Mutating a minibinder against an NlpC/P60 family protein

The target was an NlpC/P60 family protein from Anoxybacillus flavithermus, possibly a single domain of it. All structures and binding effects here came from computation rather than experiment.

Target sequence: MAEAHKVIGTPYRTGGTTPKGFDCSGFVSYTYKKIGVSLPRSSGAMYTKGRPVSLNQLAPGDLLFFKTSKHKGISHVAIYIGKNRMIHATYKGVKVDSIHQSYWKQRFVGAKRL

Starting design: SNVMRELRSIFPNFSERDVRMIYNFTMQFVAELKAEDDDDIEEDIEDYAELMLAQFDVDENGPDYDRMKRRFMRLLRRLLQ

Co-folded model of the target and the binder:
Amino acid sequence: MAEAHKVIGTPYRTGGTTPKGFDCSGFVSYTYKKIGVSLPRSSGAMYTKGRPVSLNQLAPGDLLFFKTSKHKGISHVAIYIGKNRMIHATYKGVKVDSIHQSYWKQRFVGAKRL
Amino acid sequence: SNVMRELRSIFPNFSERDVRMIYNFTMQFVAELKAEDDDDIEEDIEDYAELMLAQFDVDENGPDYDRMKRRFMRLLRRLLQ
């Protein structure tokens, strides 16, 4: 959790996995690598890991998965940080958003606990 | 460029930095769609427009959302010609 906050504001870069720039799964992979957990590079592959978690049982560190396209699979991943908030790499950089923001709420697919 | 001028018109309250970011991501998106021979171009344009508006904190219930989305989609269609 603390590692994710250290990189708030890091710019978005497609394919990015370092504090010089991240995409969504690159940010999650980097954060978890810092605590010794290796994750696949893509958000879709990450969705195959861990156990499903219901929204009313979310805990900090759980991964939240979204579809941003109607005809493609999982395309976005964020880290739940408690209090209905998530941290994720966005086109405006790594930032914190509410899990209840209409856009993300409507595109939520599921949560996983590693 | 003419694309930058149009983006400023579509998003008049965005900072120059934000408009520049939208420009860069948009040109990348257009290039990727052209390379893939996408059969669902209209749906992908709409999905992209909605994503960009959300990423730049435009309230989908706000008074300018539909106008911004329509104008942005019109630009995207032109760039994909």
């Amino acid at each position: 959790m603390a590692e994710a906050h250290k990189v708030i504001g890091t710019p978005y870069r497609t394919g990015g996995t370092t504090p010089k720039g991240f995409d969504c799964s690159g940010f999650v992979s980097y954060t978890y690598k810092k605590i010794g957990v290796s994750l696949p590079r893509s958000s879709g592959a990450m969705y195959t890991k861990g156990r499903p978690v219901s929204l009313n049982q979310l805990a900090p560190g759980d991964l939240l998965f979204f579809k941003t396209s109607k005809h493609k699979g999982i395309s976005h991943v964020a880290i739940y940080i408690g209090k209905n908030r998530m941290i994720h790499a966005t086109y405006k950089g790594v930032k914190v958003d509410s899990i209840h923001q209409s856009y993300w709420k409507q595109r939520f697919v599921g949560a996983k606990r590693l | 460029s003419n694309v930058m001028r149009e983006l400023r018109s579509i998003f008049p309250n965005f900072s120059e930095r934000d408009v520049r970011m939208i420009y860069n991501f948009t040109m990348q998106f257009v290039a990727e769609l052209k390379a893939e021979d996408d059969d669902d171009i209209e749906e992908d344009i709409e999905d992209y427009a909605e994503l960009m508006l959300a990423q730049f904190d435009v309230d989908e219930n706000g008074p300018d959302y539909d106008r911004m989305k329509r104008r942005f989609m019109r630009l995207l269609r032109r760039l994909l010609q």

The 81-residue starting design lay against a mostly loop-built surface, chiefly through its third helix. Its acidic stretch from Asp40 to Asp47 faced the target's Ser69, Lys70 and His71. Further along, binder residues Leu51, Met52 and Gln55 gathered around the target's Tyr91, as did Phe25 from the second helix. In the following loop, the binder's Asp57 and Glu60 reached the target's Lys95 and Ser102. Each mutant was built on and compared with the working design, the best one up to that point.

D47L was predicted to bind worse. Asp47, on the third helix, had hydrogen-bonded to the target's Ser69 and Lys70 backbone and formed a salt bridge with Lys70. Leucine can do none of this, which may explain the result, though the mutant gave no reliable pose to inspect.

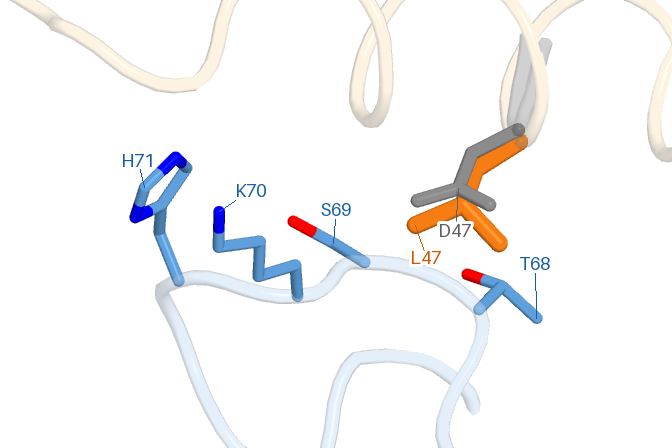
D47L near target residues Ser69, Lys70 and His71, with the old side chain gray, the new one orange and the target's residues blue. The close-ups each come from a single predicted structure, whose polar contacts are dashed; only those that persist from model to model count as bonds in the text.

L51T+E60L also lowered predicted binding. Leu51 had rested against the target's Thr68, Tyr91 and Tyr103, and Glu60 had hydrogen-bonded to its Ser102. Threonine offers less nonpolar surface and leucine has no polar tip, but the modelled placement was uncertain and neither mutation could be singled out.

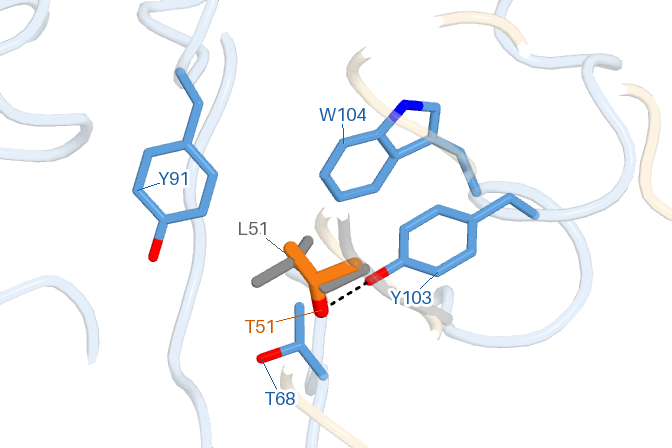
L51T near target residues Thr68, Tyr91, Tyr103 and Trp104.

Q55A was predicted to bind far better and became the working design. Gln55 had hydrogen-bonded to the target's Thr90 and Tyr91 backbone, whereas alanine simply touched Tyr91. Around it, the binder's Tyr48 and Phe56 gained packing on Tyr91, and Leu51 reached the target's Trp104. The smaller side chain probably let the helix settle against these rings, outweighing the lost hydrogen bonds.

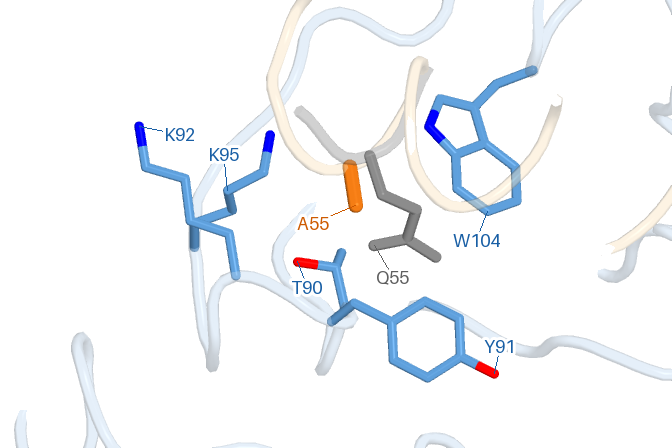
Q55A with target residues Thr90, Tyr91, Lys92 and Trp104.

Q28D left predicted binding about the same and was not kept. Gln28, on the second helix, had only grazed the target's Thr14, and the shorter aspartate made no lasting contact, so there seemed little to lose.

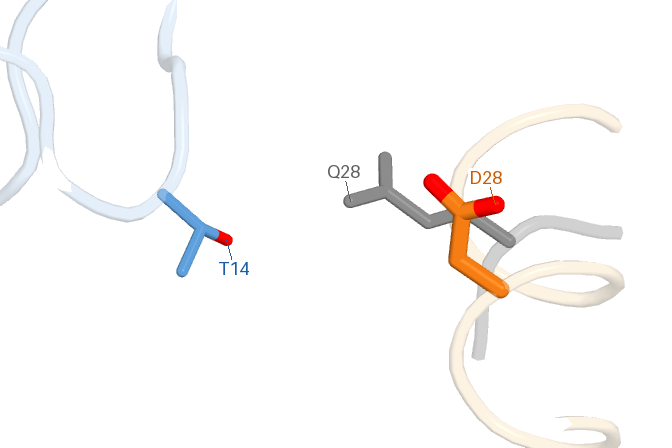
Q28D beside the target's Thr14.

E43D+Y48F, both on the third helix, improved predicted binding and was carried forward. Glu43 had packed against and hydrogen-bonded to the target's His71, while Asp43 leaned on Lys70 instead. Phe48 kept the tyrosine's contact with target Tyr91 without its hydroxyl, and the binder's Glu50 lost a salt bridge to Lys70. These contacts did not explain the gain, and neither mutation was tested alone.

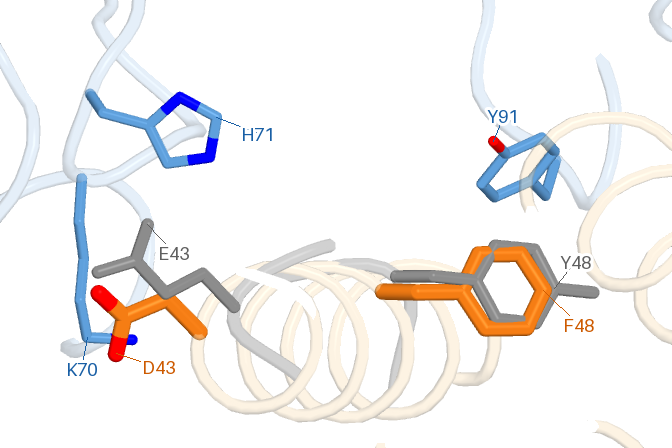
E43D+Y48F with target residues Lys70, His71 and Tyr91.

M21Y+E60N was predicted to bind worse. Met21, on the second helix, had lain against the target's Lys92, but tyrosine found no steady partner. Asn60 retained the hydrogen bond to target Ser102 while giving up the glutamate's packing on Tyr103 and salt bridge with Arg107. Either the lost packing or the lost charge could have mattered.

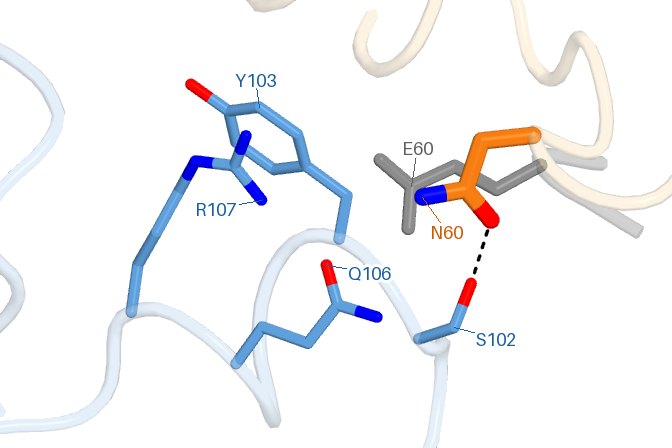
E60N with target residues Ser102, Tyr103 and Arg107.

With A55E, predicted binding was far worse. Glutamate restored the hydrogen bonds that glutamine had made to the target's Thr90 and Tyr91 backbone. However, the binder's Phe25, Phe48 and Leu51 lost their packing on target Tyr12, Tyr91 and Trp104, respectively. A longer side chain here appeared to buy its own contacts at its neighbours' expense.

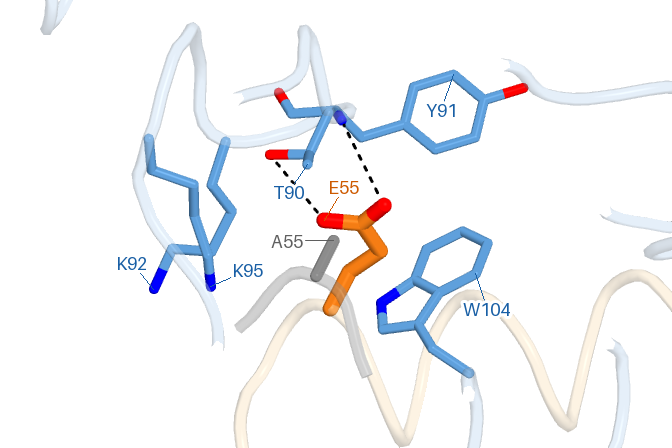
A55E with target residues Thr90, Tyr91 and Trp104.

A55M+D57T was likewise predicted to bind far worse. Met55 reached beyond Tyr91 to the target's His76, Thr90 and Trp104 and made a backbone hydrogen bond with Tyr91. Thr57 merely packed on target Lys92 and Lys95, where aspartate had formed salt bridges. Elsewhere, the binder's Phe25, Glu46 and Asp47 lost links to Tyr12, Lys70 and Ser69. Bulk at 55 and lost charge at 57 were both plausible causes.

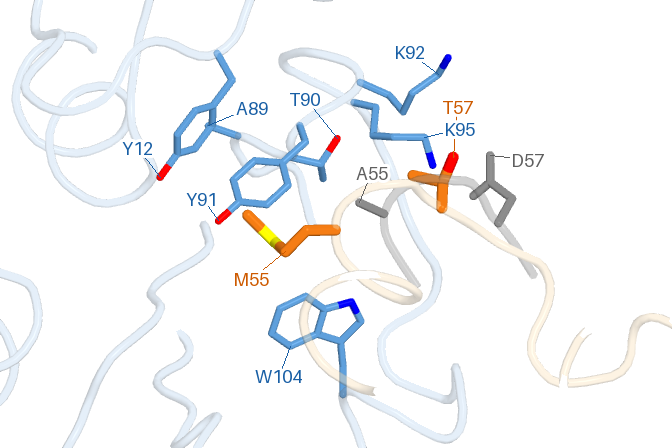
A55M+D57T with target residues Tyr12, Tyr91, Lys92, Lys95 and Trp104.

M21L+D47N brought a large drop in predicted binding. Leu21 left the methionine's contact with target Lys92 and only brushed Tyr91. Asn47 still hydrogen-bonded to the target's Ser69 but lost the salt bridge and backbone hydrogen bond to Lys70. The binder's Asp43 and Asp44 also lost contacts with that loop, though Asp40 gained one. This suggested a need for charge at 47, without clearing Leu21.

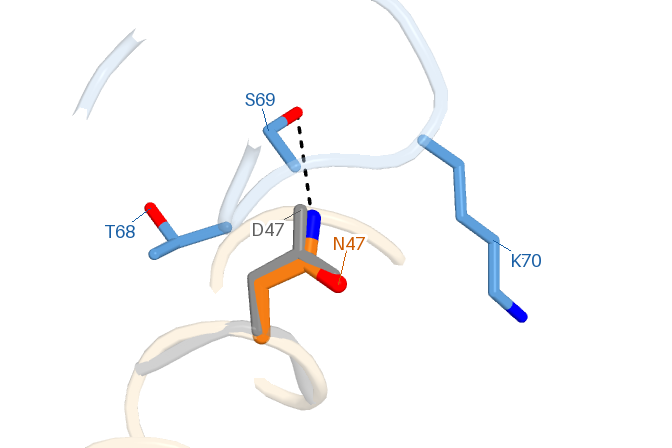
D47N with target residues Thr68, Ser69 and Lys70.

A55Y was predicted to bind far worse. Alanine had sat against the target's Tyr91, and with tyrosine no dependable pose emerged. The ring was probably too large, in keeping with the poorer showing of glutamine and glutamate here.

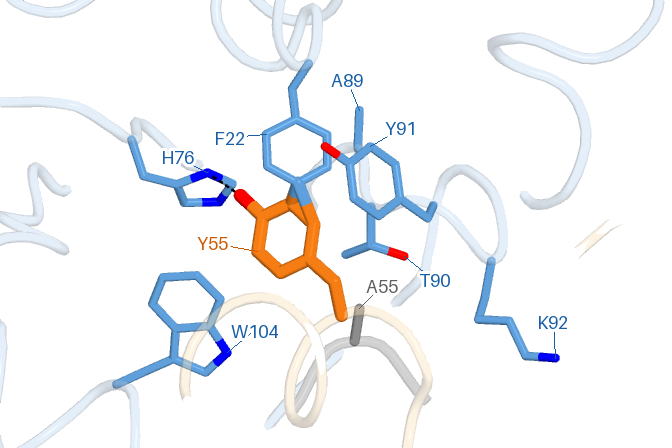
A55Y among target residues His76, Thr90, Tyr91 and Trp104.

L51K made little difference to predicted binding and was set aside. Like leucine, lysine packed on the target's Tyr91 and Tyr103, presumably through its hydrocarbon stem, though it touched Thr68 in place of Trp104. Hydrogen bonds to the target's Ser69–His71 loop shifted from the binder's Asp44 and Asp47 to Asp40 and Asp43, perhaps an even exchange.

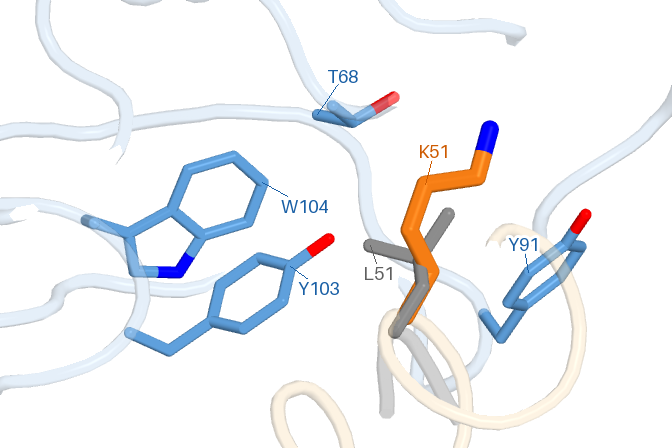
L51K with target residues Thr68, Tyr91, Tyr103 and Trp104.

F25H was predicted to bind better and became the working design. Histidine preserved the phenylalanine's packing on the target's Tyr12 and Tyr91 and added a hydrogen bond to the Tyr91 backbone, the likely source of the gain. Meanwhile, a hydrogen bond to target His71 passed from the binder's Asp44 to Asp43.

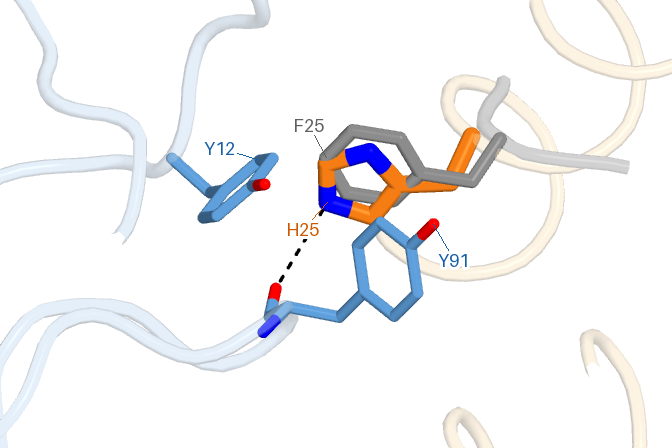
F25H with target residues Tyr12 and Tyr91.

After H25N, predicted binding was about level, so histidine stayed. Asparagine kept the packing and backbone hydrogen bond with target Tyr91 but lost Tyr12, while the binder's Glu32 picked up the target's Thr14. The hydrogen bond shared by histidine and asparagine seemed more important than having a ring.

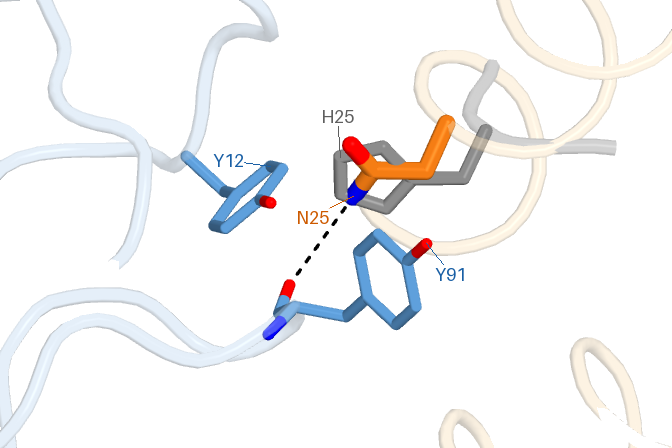
H25N with target residues Tyr12 and Tyr91.

D47E+F56E was predicted to bind worse. Glu47 kept the negative charge but hydrogen-bonded to the target's Thr68, abandoning the aspartate's bonds to Ser69 and Lys70. Glu56, at the end of the third helix, gained a salt bridge with target Lys92 but lost the phenylalanine's packing on Tyr91. Side-chain length at 47 may therefore matter as well as charge, although losing the ring at 56 could equally account for the decline.

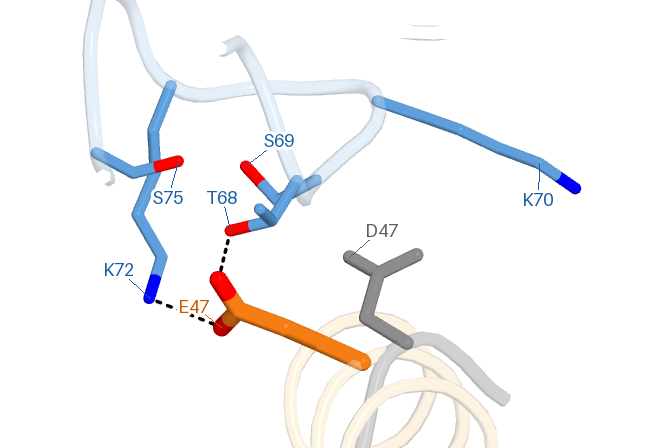
D47E with target residues Thr68, Ser69 and Lys70.

For D43Q+D57Y, the prediction was far worse binding. Gln43 still lay against the target's Lys70 and His71 but lost the hydrogen bond to His71. Tyr57 replaced the salt bridge to target Lys95 with packing on Lys92 and Lys95, and the binder's Glu46 lost its salt bridge to Lys70. Removing two acids beside lysines probably cost more than was gained by ending the repulsion between Asp57 and the target's Asp97.

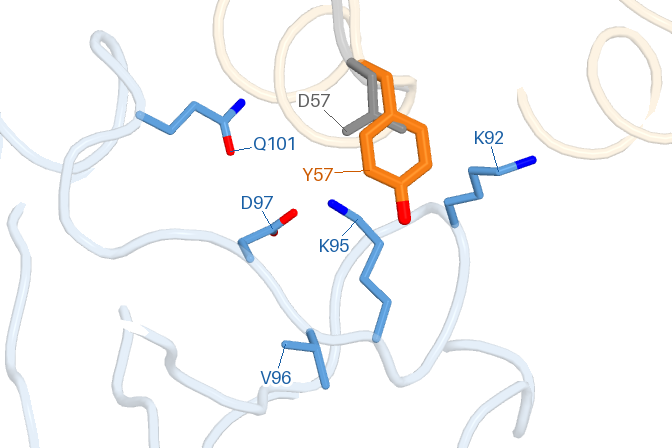
D57Y with target residues Lys92, Lys95 and Asp97.

L51M was predicted to bind about as well as the working design and was not adopted. Methionine kept the leucine's contacts with the target's Thr68, Tyr91 and Tyr103 and exchanged Trp104 for His76. As with lysine, a long flexible chain seemed able to stand in here.

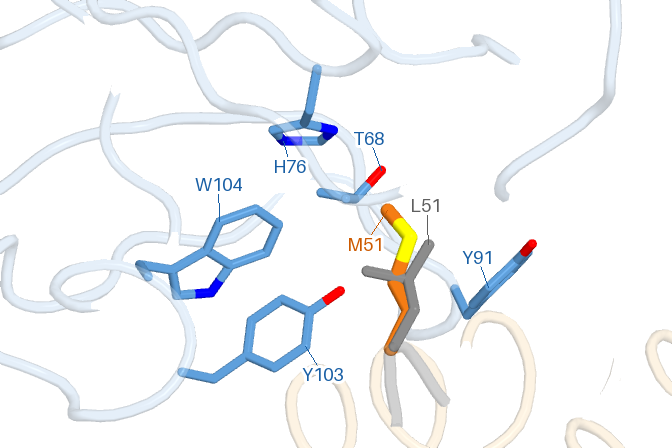
L51M with target residues Thr68, His76, Tyr91, Tyr103 and Trp104.

M52V had no clear effect on predicted binding, and methionine was retained. Both side chains packed on the target's Tyr91, although the binder's Leu51 slipped off target Thr68 in the mutant. A smaller nonpolar group apparently sufficed.

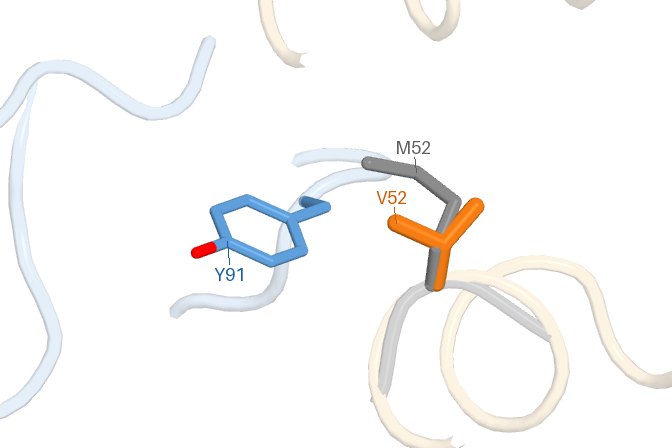
M52V beside the target's Tyr91.

Q28D, repeated on the current working design, again left predicted binding essentially unchanged and was not kept. Gln28 had by now formed a hydrogen bond to the target's Thr14, and aspartate held no steady contact, suggesting that this bond contributed little.

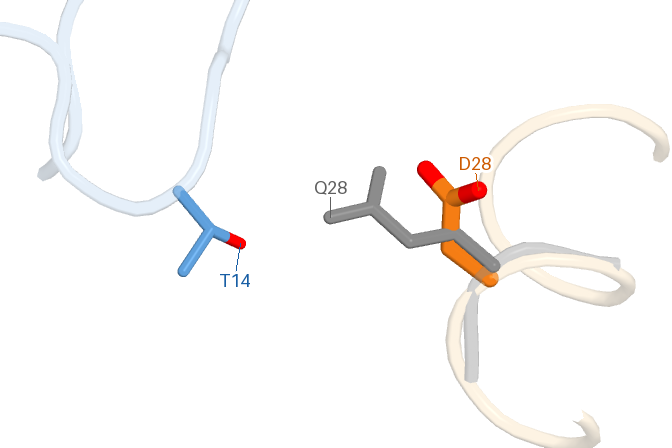
Q28D near the target's Thr14.

The best design overall carried F25H+E43D+Y48F+Q55A. It was predicted to bind far better than the start, with a confidently modelled interface.

Final design: SNVMRELRSIFPNFSERDVRMIYNHTMQFVAELKAEDDDDIEDDIEDFAELMLAAFDVDENGPDYDRMKRRFMRLLRRLLQ

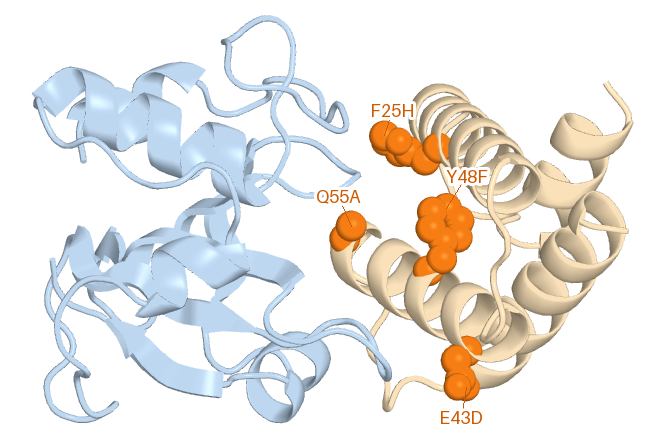
The whole final complex, with the target pale blue, the binder pale orange and the side chains that differ from the start as orange spheres.

For this target, the predictions favored close packing around its Tyr91, flanked by acidic binder residues. The clearest preference was for alanine at binder position 55, surrounded by nonpolar Phe48, Leu51, Met52 and Phe56. Position 51 tolerated other long side chains against the target's tyrosines, and 52 tolerated valine. At 25, the predictions favored histidine or asparagine, able to hydrogen-bond to the Tyr91 backbone, while the contact from 28 appeared dispensable.

On the flanks, they favored the binder's Asp47 against target Ser69 and Lys70, Asp43 by Lys70 and His71, Asp57 by Lys95, and Glu60 by Ser102 and Arg107. Apart from D47L, that evidence came from paired mutations and was less certain. The changes to avoid, by these predictions, were enlarging position 55, even when that added hydrogen bonds, and neutralizing the acids that faced the target's lysines and arginine.